# Side-chain replacements in a nanobody against a Blautia helix-turn-helix protein

The target was a helix-turn-helix domain-containing protein from Blautia.

Target sequence, possibly a single domain: VYKRQTFHRNFNQYLNDARLNYACHRLENTSDSITNICLDSGFESQRTFNRVFKERYKISPSDYRSTCLKDMLS

Starting nanobody, numbered sequentially along the chain: QVQLQESGGGLVQAGGSLRLSCAASGSISSIKSFGWYRQAPGKEREFVAGIRRRRIIVYADSVKGRFTISRDNDTVYLQMNSLKPEDTAVYYCAATRLYLLTRPGAYDYWGQGTQVTVSS

In silico complex, binder last:
């Protein structure tokens, strides 16, 4: 069953996947501010970025970064 | 080319435990994340758990508190405790060059799967 709602949902999911993948790359490989990473990733607000990120990874962007630093230093 | 080989599946009674292993080999330097997925007959393949590095871990709600994903070098494990008949499925190891953990479309490489059967 093909519906316009299904197409828009899949496209939005794809966009957020790309945004989050880019954000995680920046969080792991730079010291750039969370604010700049949010904007450069294509999110319109930090509130939306933090919510979408936490839904996917169950931790905040800053906790993601600090956890990755612990892994690298171990 | 990346090869993934699962092992550790089998038949177990409800309440029991199993430990699945996934050995990764080949061109694994580009792999960012690993995951476990499962597929029961007549159902879509569903996310179980994912791991980035050693400590960034996500679980499906249905297994949280019962299953533990871990990684030692190029081997990924899934410790499954308090197994229920609803956990019966073929379990697949997967690997991706992306940081994403939960979406099957993000995974580039898949194992052949190992059967887990939980009897009541």

All structures and binding effects here were computed rather than measured, and may be mistaken.

## Round 1: Lys32Asp and Pro104Ala

The starting design served as the first baseline. Two of its residues were replaced together, Lys32 in CDR1 and Pro104 in CDR3, neither of which had a steady contact with the target.

Predicted affinity was much lower, and the variant could not be placed reliably on the target. Direct contacts did not explain this. The charge reversal or the loss of proline's rigidity may have disturbed the loops.

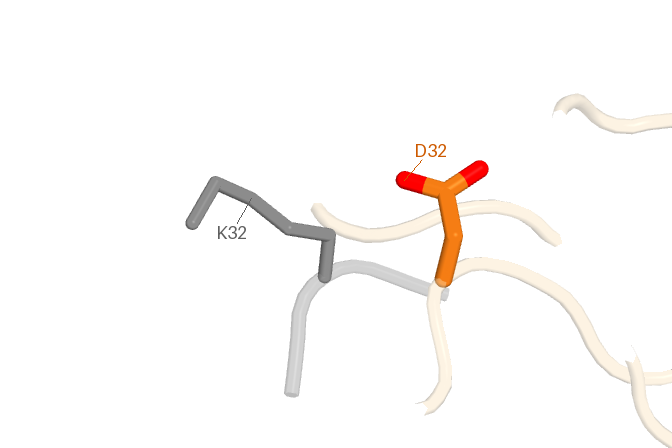
Lys32Asp, with no target residue near enough to draw; close-ups show old side chains in gray, new ones in orange and target residues in blue. Dashes in these pictures mark polar contacts in a single prediction; the description keeps to bonds found in a majority of the models.

## Round 2: Arg53Gln

Arg53, in CDR2, formed a salt bridge with the target's Glu28 and lay against its Asp71 and Met72.

Glutamine gave a far lower predicted affinity and no dependable binding geometry. Shorter and neutral, it probably could not stand in for a long cation between acidic residues.

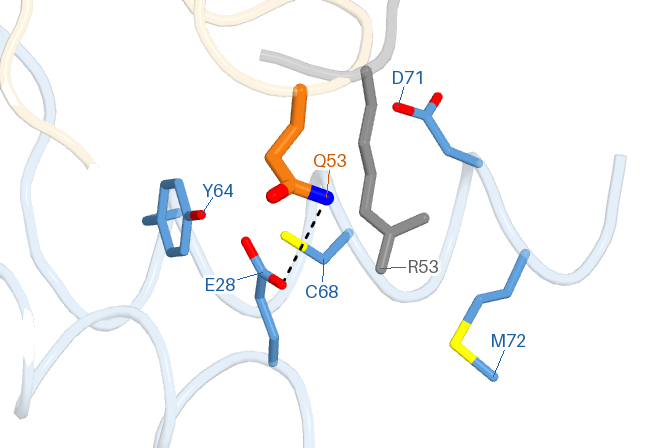
Arg53Gln with target residues Glu28, Asp71 and Met72.

## Round 3: Leu100Ser

Leu100, in CDR3, rested against Asp17 and Asn21 on a target helix.

With serine, predicted affinity was lower. The new residue only grazed the target's Asn21 and Tyr57. Although its neighbors were polar, leucine probably supplied a close nonpolar fit that a small hydroxyl side chain could not.

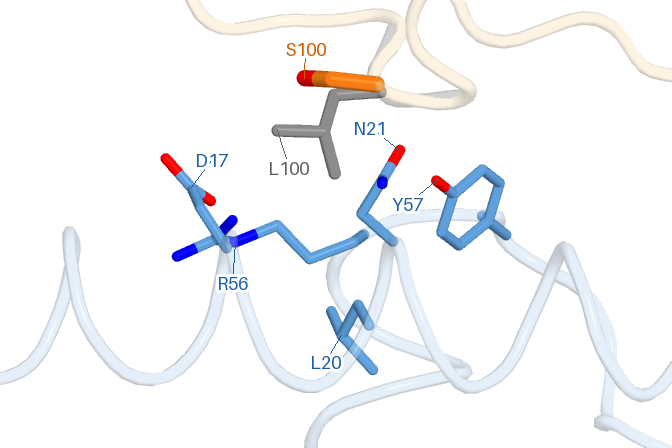
Leu100Ser with target residues Asp17, Asn21 and Tyr57.

## Round 4: Arg54His

Arg54, in CDR2, engaged the target's Asp71 through a backbone hydrogen bond and a salt bridge, and also hydrogen-bonded to its Ser74.

The replacement left predicted affinity far lower, with the nanobody's placement uncertain. Histidine, mostly uncharged at neutral pH, likely lacked the reach and charge suited to this site.

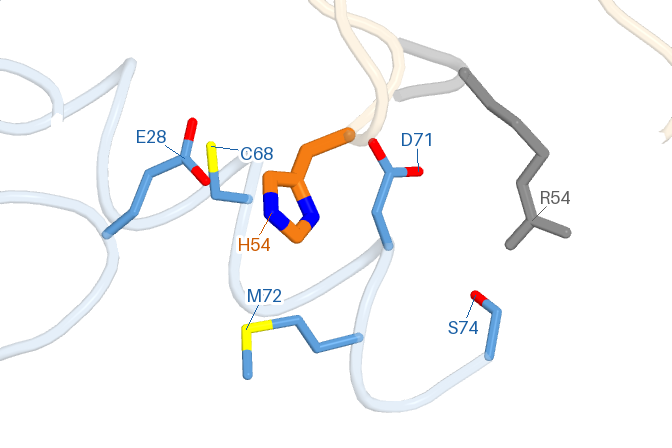
Arg54His laid onto the baseline pose, near target residues Asp71 and Ser74.

## Round 5: Arg103Tyr and Gly105Asp

In CDR3, Arg103 lay along the target's Gln13 and Asp17, hydrogen-bonding to the former and forming a salt bridge with the latter. Gly105 had no lasting target contact.

Predicted affinity was higher, and this variant became the baseline. Tyr103 kept the Gln13 hydrogen bond and spread across the target's Arg9, Gln13, Asp17 and Arg56, while Asp105 formed a salt bridge with Arg9. Removing a cation and adding an anion may have suited this arginine-bearing patch, but neither replacement could be credited alone.

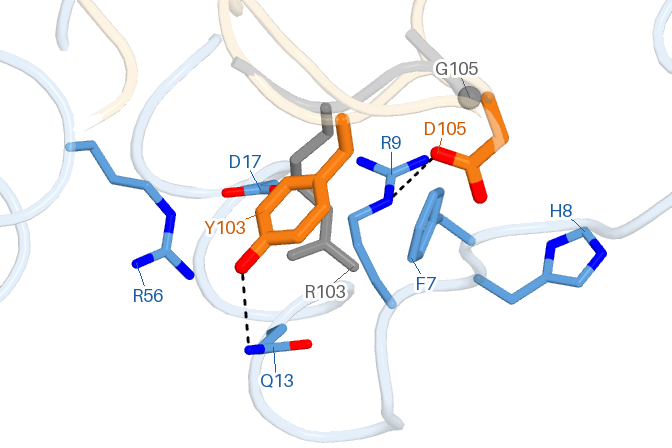
Arg103Tyr and Gly105Asp with target residues Arg9, Gln13, Asp17 and Arg56.

## Round 6: Tyr103Thr

The newly installed Tyr103, with its Gln13 hydrogen bond and broad contact across the target, was next exchanged for threonine.

This raised predicted affinity, so Thr103 was carried forward alongside Asp105. Threonine gave up the ring's contacts and hydrogen-bonded to the target's Arg56. A compact polar group may have fitted more comfortably here, though the contacts alone did not account for the gain.

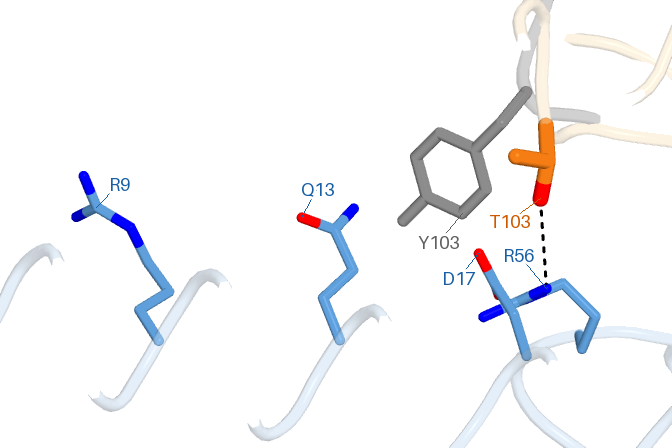
Tyr103Thr with target residues Arg9, Gln13, Asp17 and Arg56.

## Round 7: Arg53Tyr and Arg54Tyr

In the baseline, Arg53 paired with the target's Glu28 and touched its Cys68, Asp71 and Met72. Arg54 held Asp71 by a salt bridge and a backbone hydrogen bond.

Together, the tyrosines made predicted affinity much lower. Tyr53 hydrogen-bonded to Glu28 and kept the other contacts, and Tyr54 retained the backbone bond while leaning on Asp71. Both salt bridges were gone, however, and the nanobody's Val58, Leu98 and Leu101 lost touch with the target's Lys58, Asn21 and Tyr57, respectively. Neutral rings seemed poor substitutes for cations on this acidic surface.

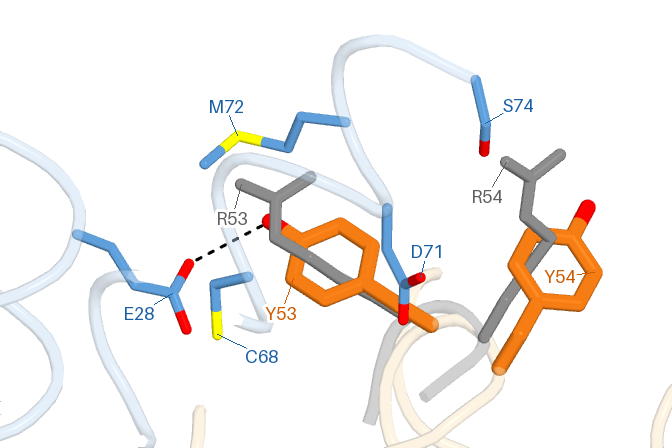
Arg53Tyr and Arg54Tyr with target residues Glu28, Cys68, Asp71 and Met72.

## Round 8: Leu100Asn

Leu100, still seated against the target's Asp17 and Asn21, was replaced by a polar residue of similar size.

Predicted affinity came out far lower. Asn100 merely brushed the target's Asp17, Asn21, Arg56 and Tyr57, and the nanobody's Thr103 lost its hydrogen bond to Arg56. Taken with serine, this suggested that leucine's nonpolar character mattered as well as its bulk.

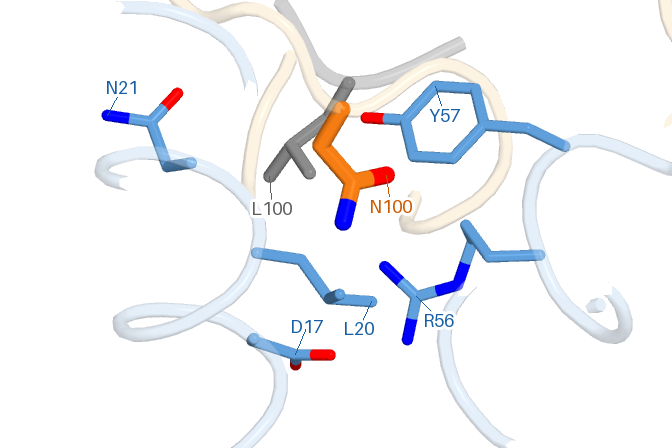
Leu100Asn with target residues Asp17, Asn21, Arg56 and Tyr57.

## Round 9: Tyr99Asn

Tyr99, in CDR3, made backbone hydrogen bonds to the target's Asn21 and Tyr57. It also lay over the helical residues Cys24, His25 and Glu28 and hydrogen-bonded to His25 and Asn29.

The asparagine variant was much lower in predicted affinity and yielded no trustworthy complex. A short amide probably could neither cover the helix nor reach the partners of tyrosine's hydroxyl.

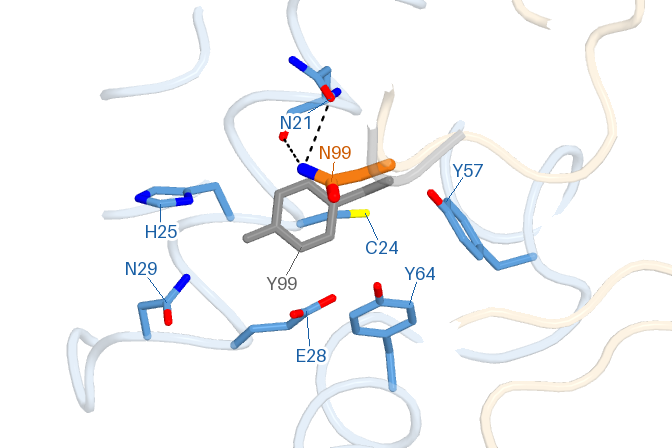
Tyr99Asn with target residues Asn21, Cys24, His25, Glu28, Asn29 and Tyr57.

## Round 10: Arg52Ser

Arg52, in CDR2, met the target through a salt bridge to Glu28, the carboxylate also engaged by the nanobody's Arg53.

Serine brought a steep drop in predicted affinity, and the binding mode became uncertain. It had neither the length nor the charge to pair with Glu28, which Arg53 apparently could not secure alone.

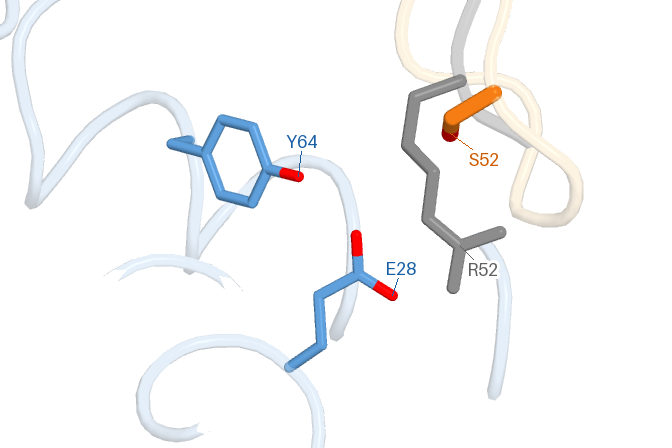
Arg52Ser with target residues Glu28 and Tyr64.

## Round 11: Arg55Leu and Leu98Met

Arg55, in CDR2, lay against the target's Asp71, with both a salt bridge and a backbone hydrogen bond to it. Leu98, in CDR3, touched the target's Asn21.

Predicted affinity was essentially unchanged, and the baseline was retained. Leu55 kept the backbone bond and nestled against the target's Thr67, Lys70 and Asp71. Met98 preserved the Asn21 contact, while the nanobody's Arg53 lost contact with Cys68. New packing may have offset the missing salt bridge, though the two replacements could have masked each other.

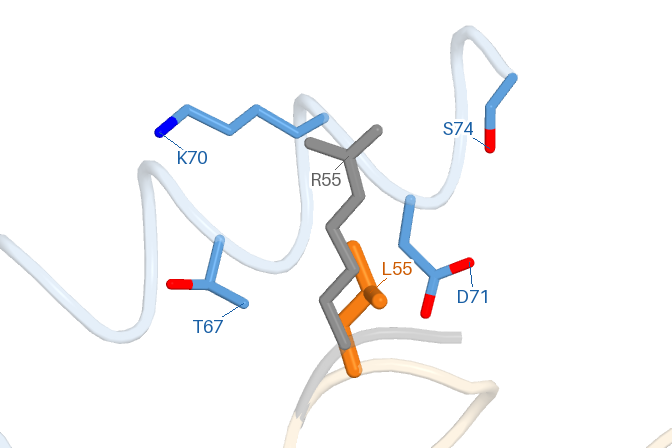
Arg55Leu with target residues Thr67, Lys70 and Asp71.

## Round 12: Ile56Thr

Ile56, in CDR2, sat against Tyr64, Thr67 and Cys68 on a target helix.

Predicted affinity was far lower with threonine, and no convincing pose emerged. Threonine kept the branching but was smaller and more polar, probably a poor match for this largely nonpolar patch.

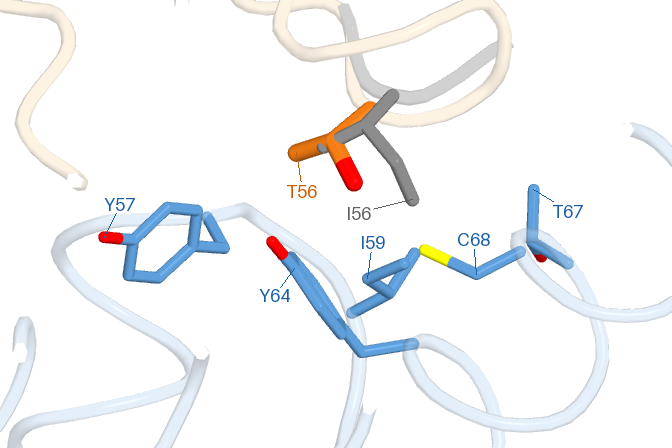
Ile56Thr laid onto the baseline pose, near target residues Tyr64, Thr67 and Cys68.

## Round 13: Tyr99Leu and Thr102Trp

Both replacements fell in CDR3. Tyr99 covered the target's Cys24, His25 and Glu28 amid its hydrogen bonds, whereas Thr102 only skimmed the target's Arg56.

The pair lowered predicted affinity. Leu99 kept the packing and backbone bonds but lost the hydrogen bonds to His25 and Asn29. Trp102 hydrogen-bonded to the target's Asp17 and pressed against Asp17, Leu20, Arg56 and Tyr57. Elsewhere, the nanobody's Val58 parted from Lys58 and its Thr103 from Arg56. Either the missing hydroxyl or crowding by tryptophan could have been responsible.

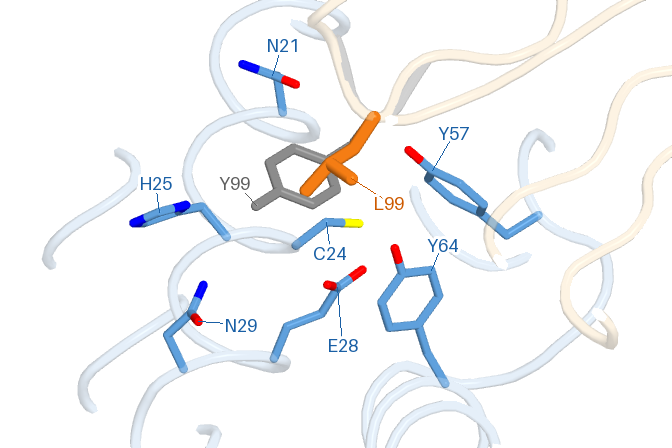
Tyr99Leu with target residues Cys24, His25, Glu28 and Asn29.

## Round 14: Pro104Leu

Pro104, in CDR3, still had no persistent contact with the target, and this time it was replaced alone.

Leucine gave a higher predicted affinity and entered the baseline. It made no steady target contact either, so any benefit was presumably indirect, perhaps through the shape of the loop. Proline thus appeared dispensable, which cast some suspicion on Lys32Asp in round 1, although alanine was never tested alone.

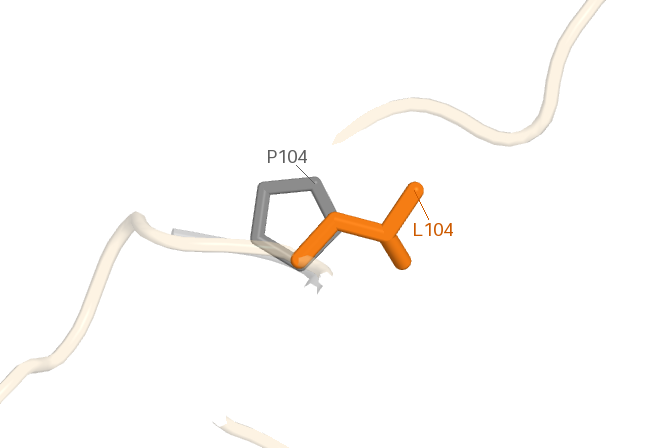
Pro104Leu, with no target residue near enough to draw.

## Round 15: Arg54Thr

In this baseline, Arg54 hydrogen-bonded to the target's Asp71 through its own backbone and also bonded to that residue's backbone. The earlier salt bridge was absent.

With threonine, predicted affinity was much lower and the complex could not be modelled with confidence. As with histidine, arginine's reach or its charge near an acidic surface seemed to matter, even without a direct ion pair.

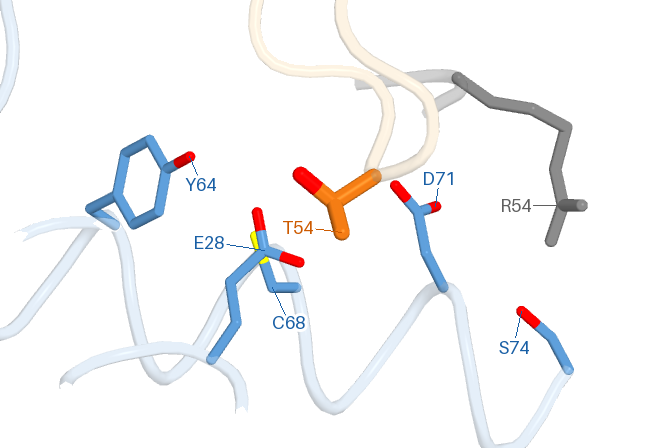
Arg54Thr laid onto the baseline pose, near target residues Asp71 and Ser74.

## Round 16: Arg52Tyr

Arg52, still in its salt bridge with the target's Glu28, was replaced by tyrosine.

The result was a far lower predicted affinity, without a reliable pose. Since neither small serine nor bulky tyrosine substituted for arginine, positive charge was the likely requirement.

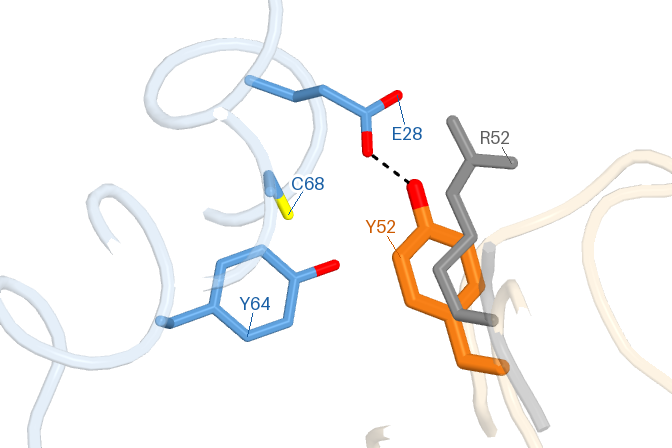
Arg52Tyr with target residues Glu28, Tyr64 and Cys68.

## The final design

The best design was the baseline from round 14, which differed from the start by Arg103Thr, Pro104Leu and Gly105Asp. Its predicted affinity was much higher than the starting nanobody's, and its interface was modelled confidently.

Final sequence: QVQLQESGGGLVQAGGSLRLSCAASGSISSIKSFGWYRQAPGKEREFVAGIRRRRIIVYADSVKGRFTISRDNDTVYLQMNSLKPEDTAVYYCAATRLYLLTTLDAYDYWGQGTQVTVSS

In this model, Thr103 touched and hydrogen-bonded to the target's Asp17 instead of Arg56, and the bridge from Asp105 to the target's Arg9 was no longer evident. Those particular pairings therefore deserved caution.

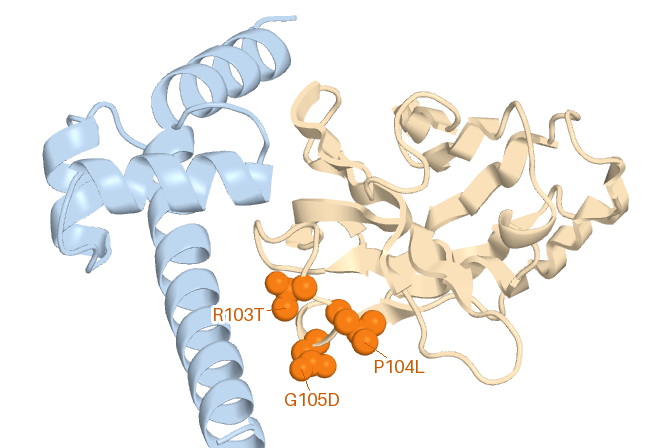
The final complex, with the target in pale blue, the nanobody in pale orange and side chains that differ from the start as orange spheres.

## What the predictions favored

In CDR2, the predictions favored arginines at positions 52, 53 and 54, facing the target's Glu28 and Asp71, and a branched nonpolar residue at 56 against its Tyr64, Thr67 and Cys68. Position 55 appeared more tolerant, accepting leucine when paired with Met98.

In CDR3, they favored tyrosine at 99, covering the target helix and hydrogen-bonding to its His25 and Asn29, and leucine at 100 against its Asp17 and Asn21. The predicted gains all arose further along this loop, from a small polar residue at 103, leucine at 104 and possibly aspartate at 105, which was never isolated.

The changes to avoid, on these predictions, were neutralizing positions 52 to 54 and putting small polar side chains at 56, 99 or 100.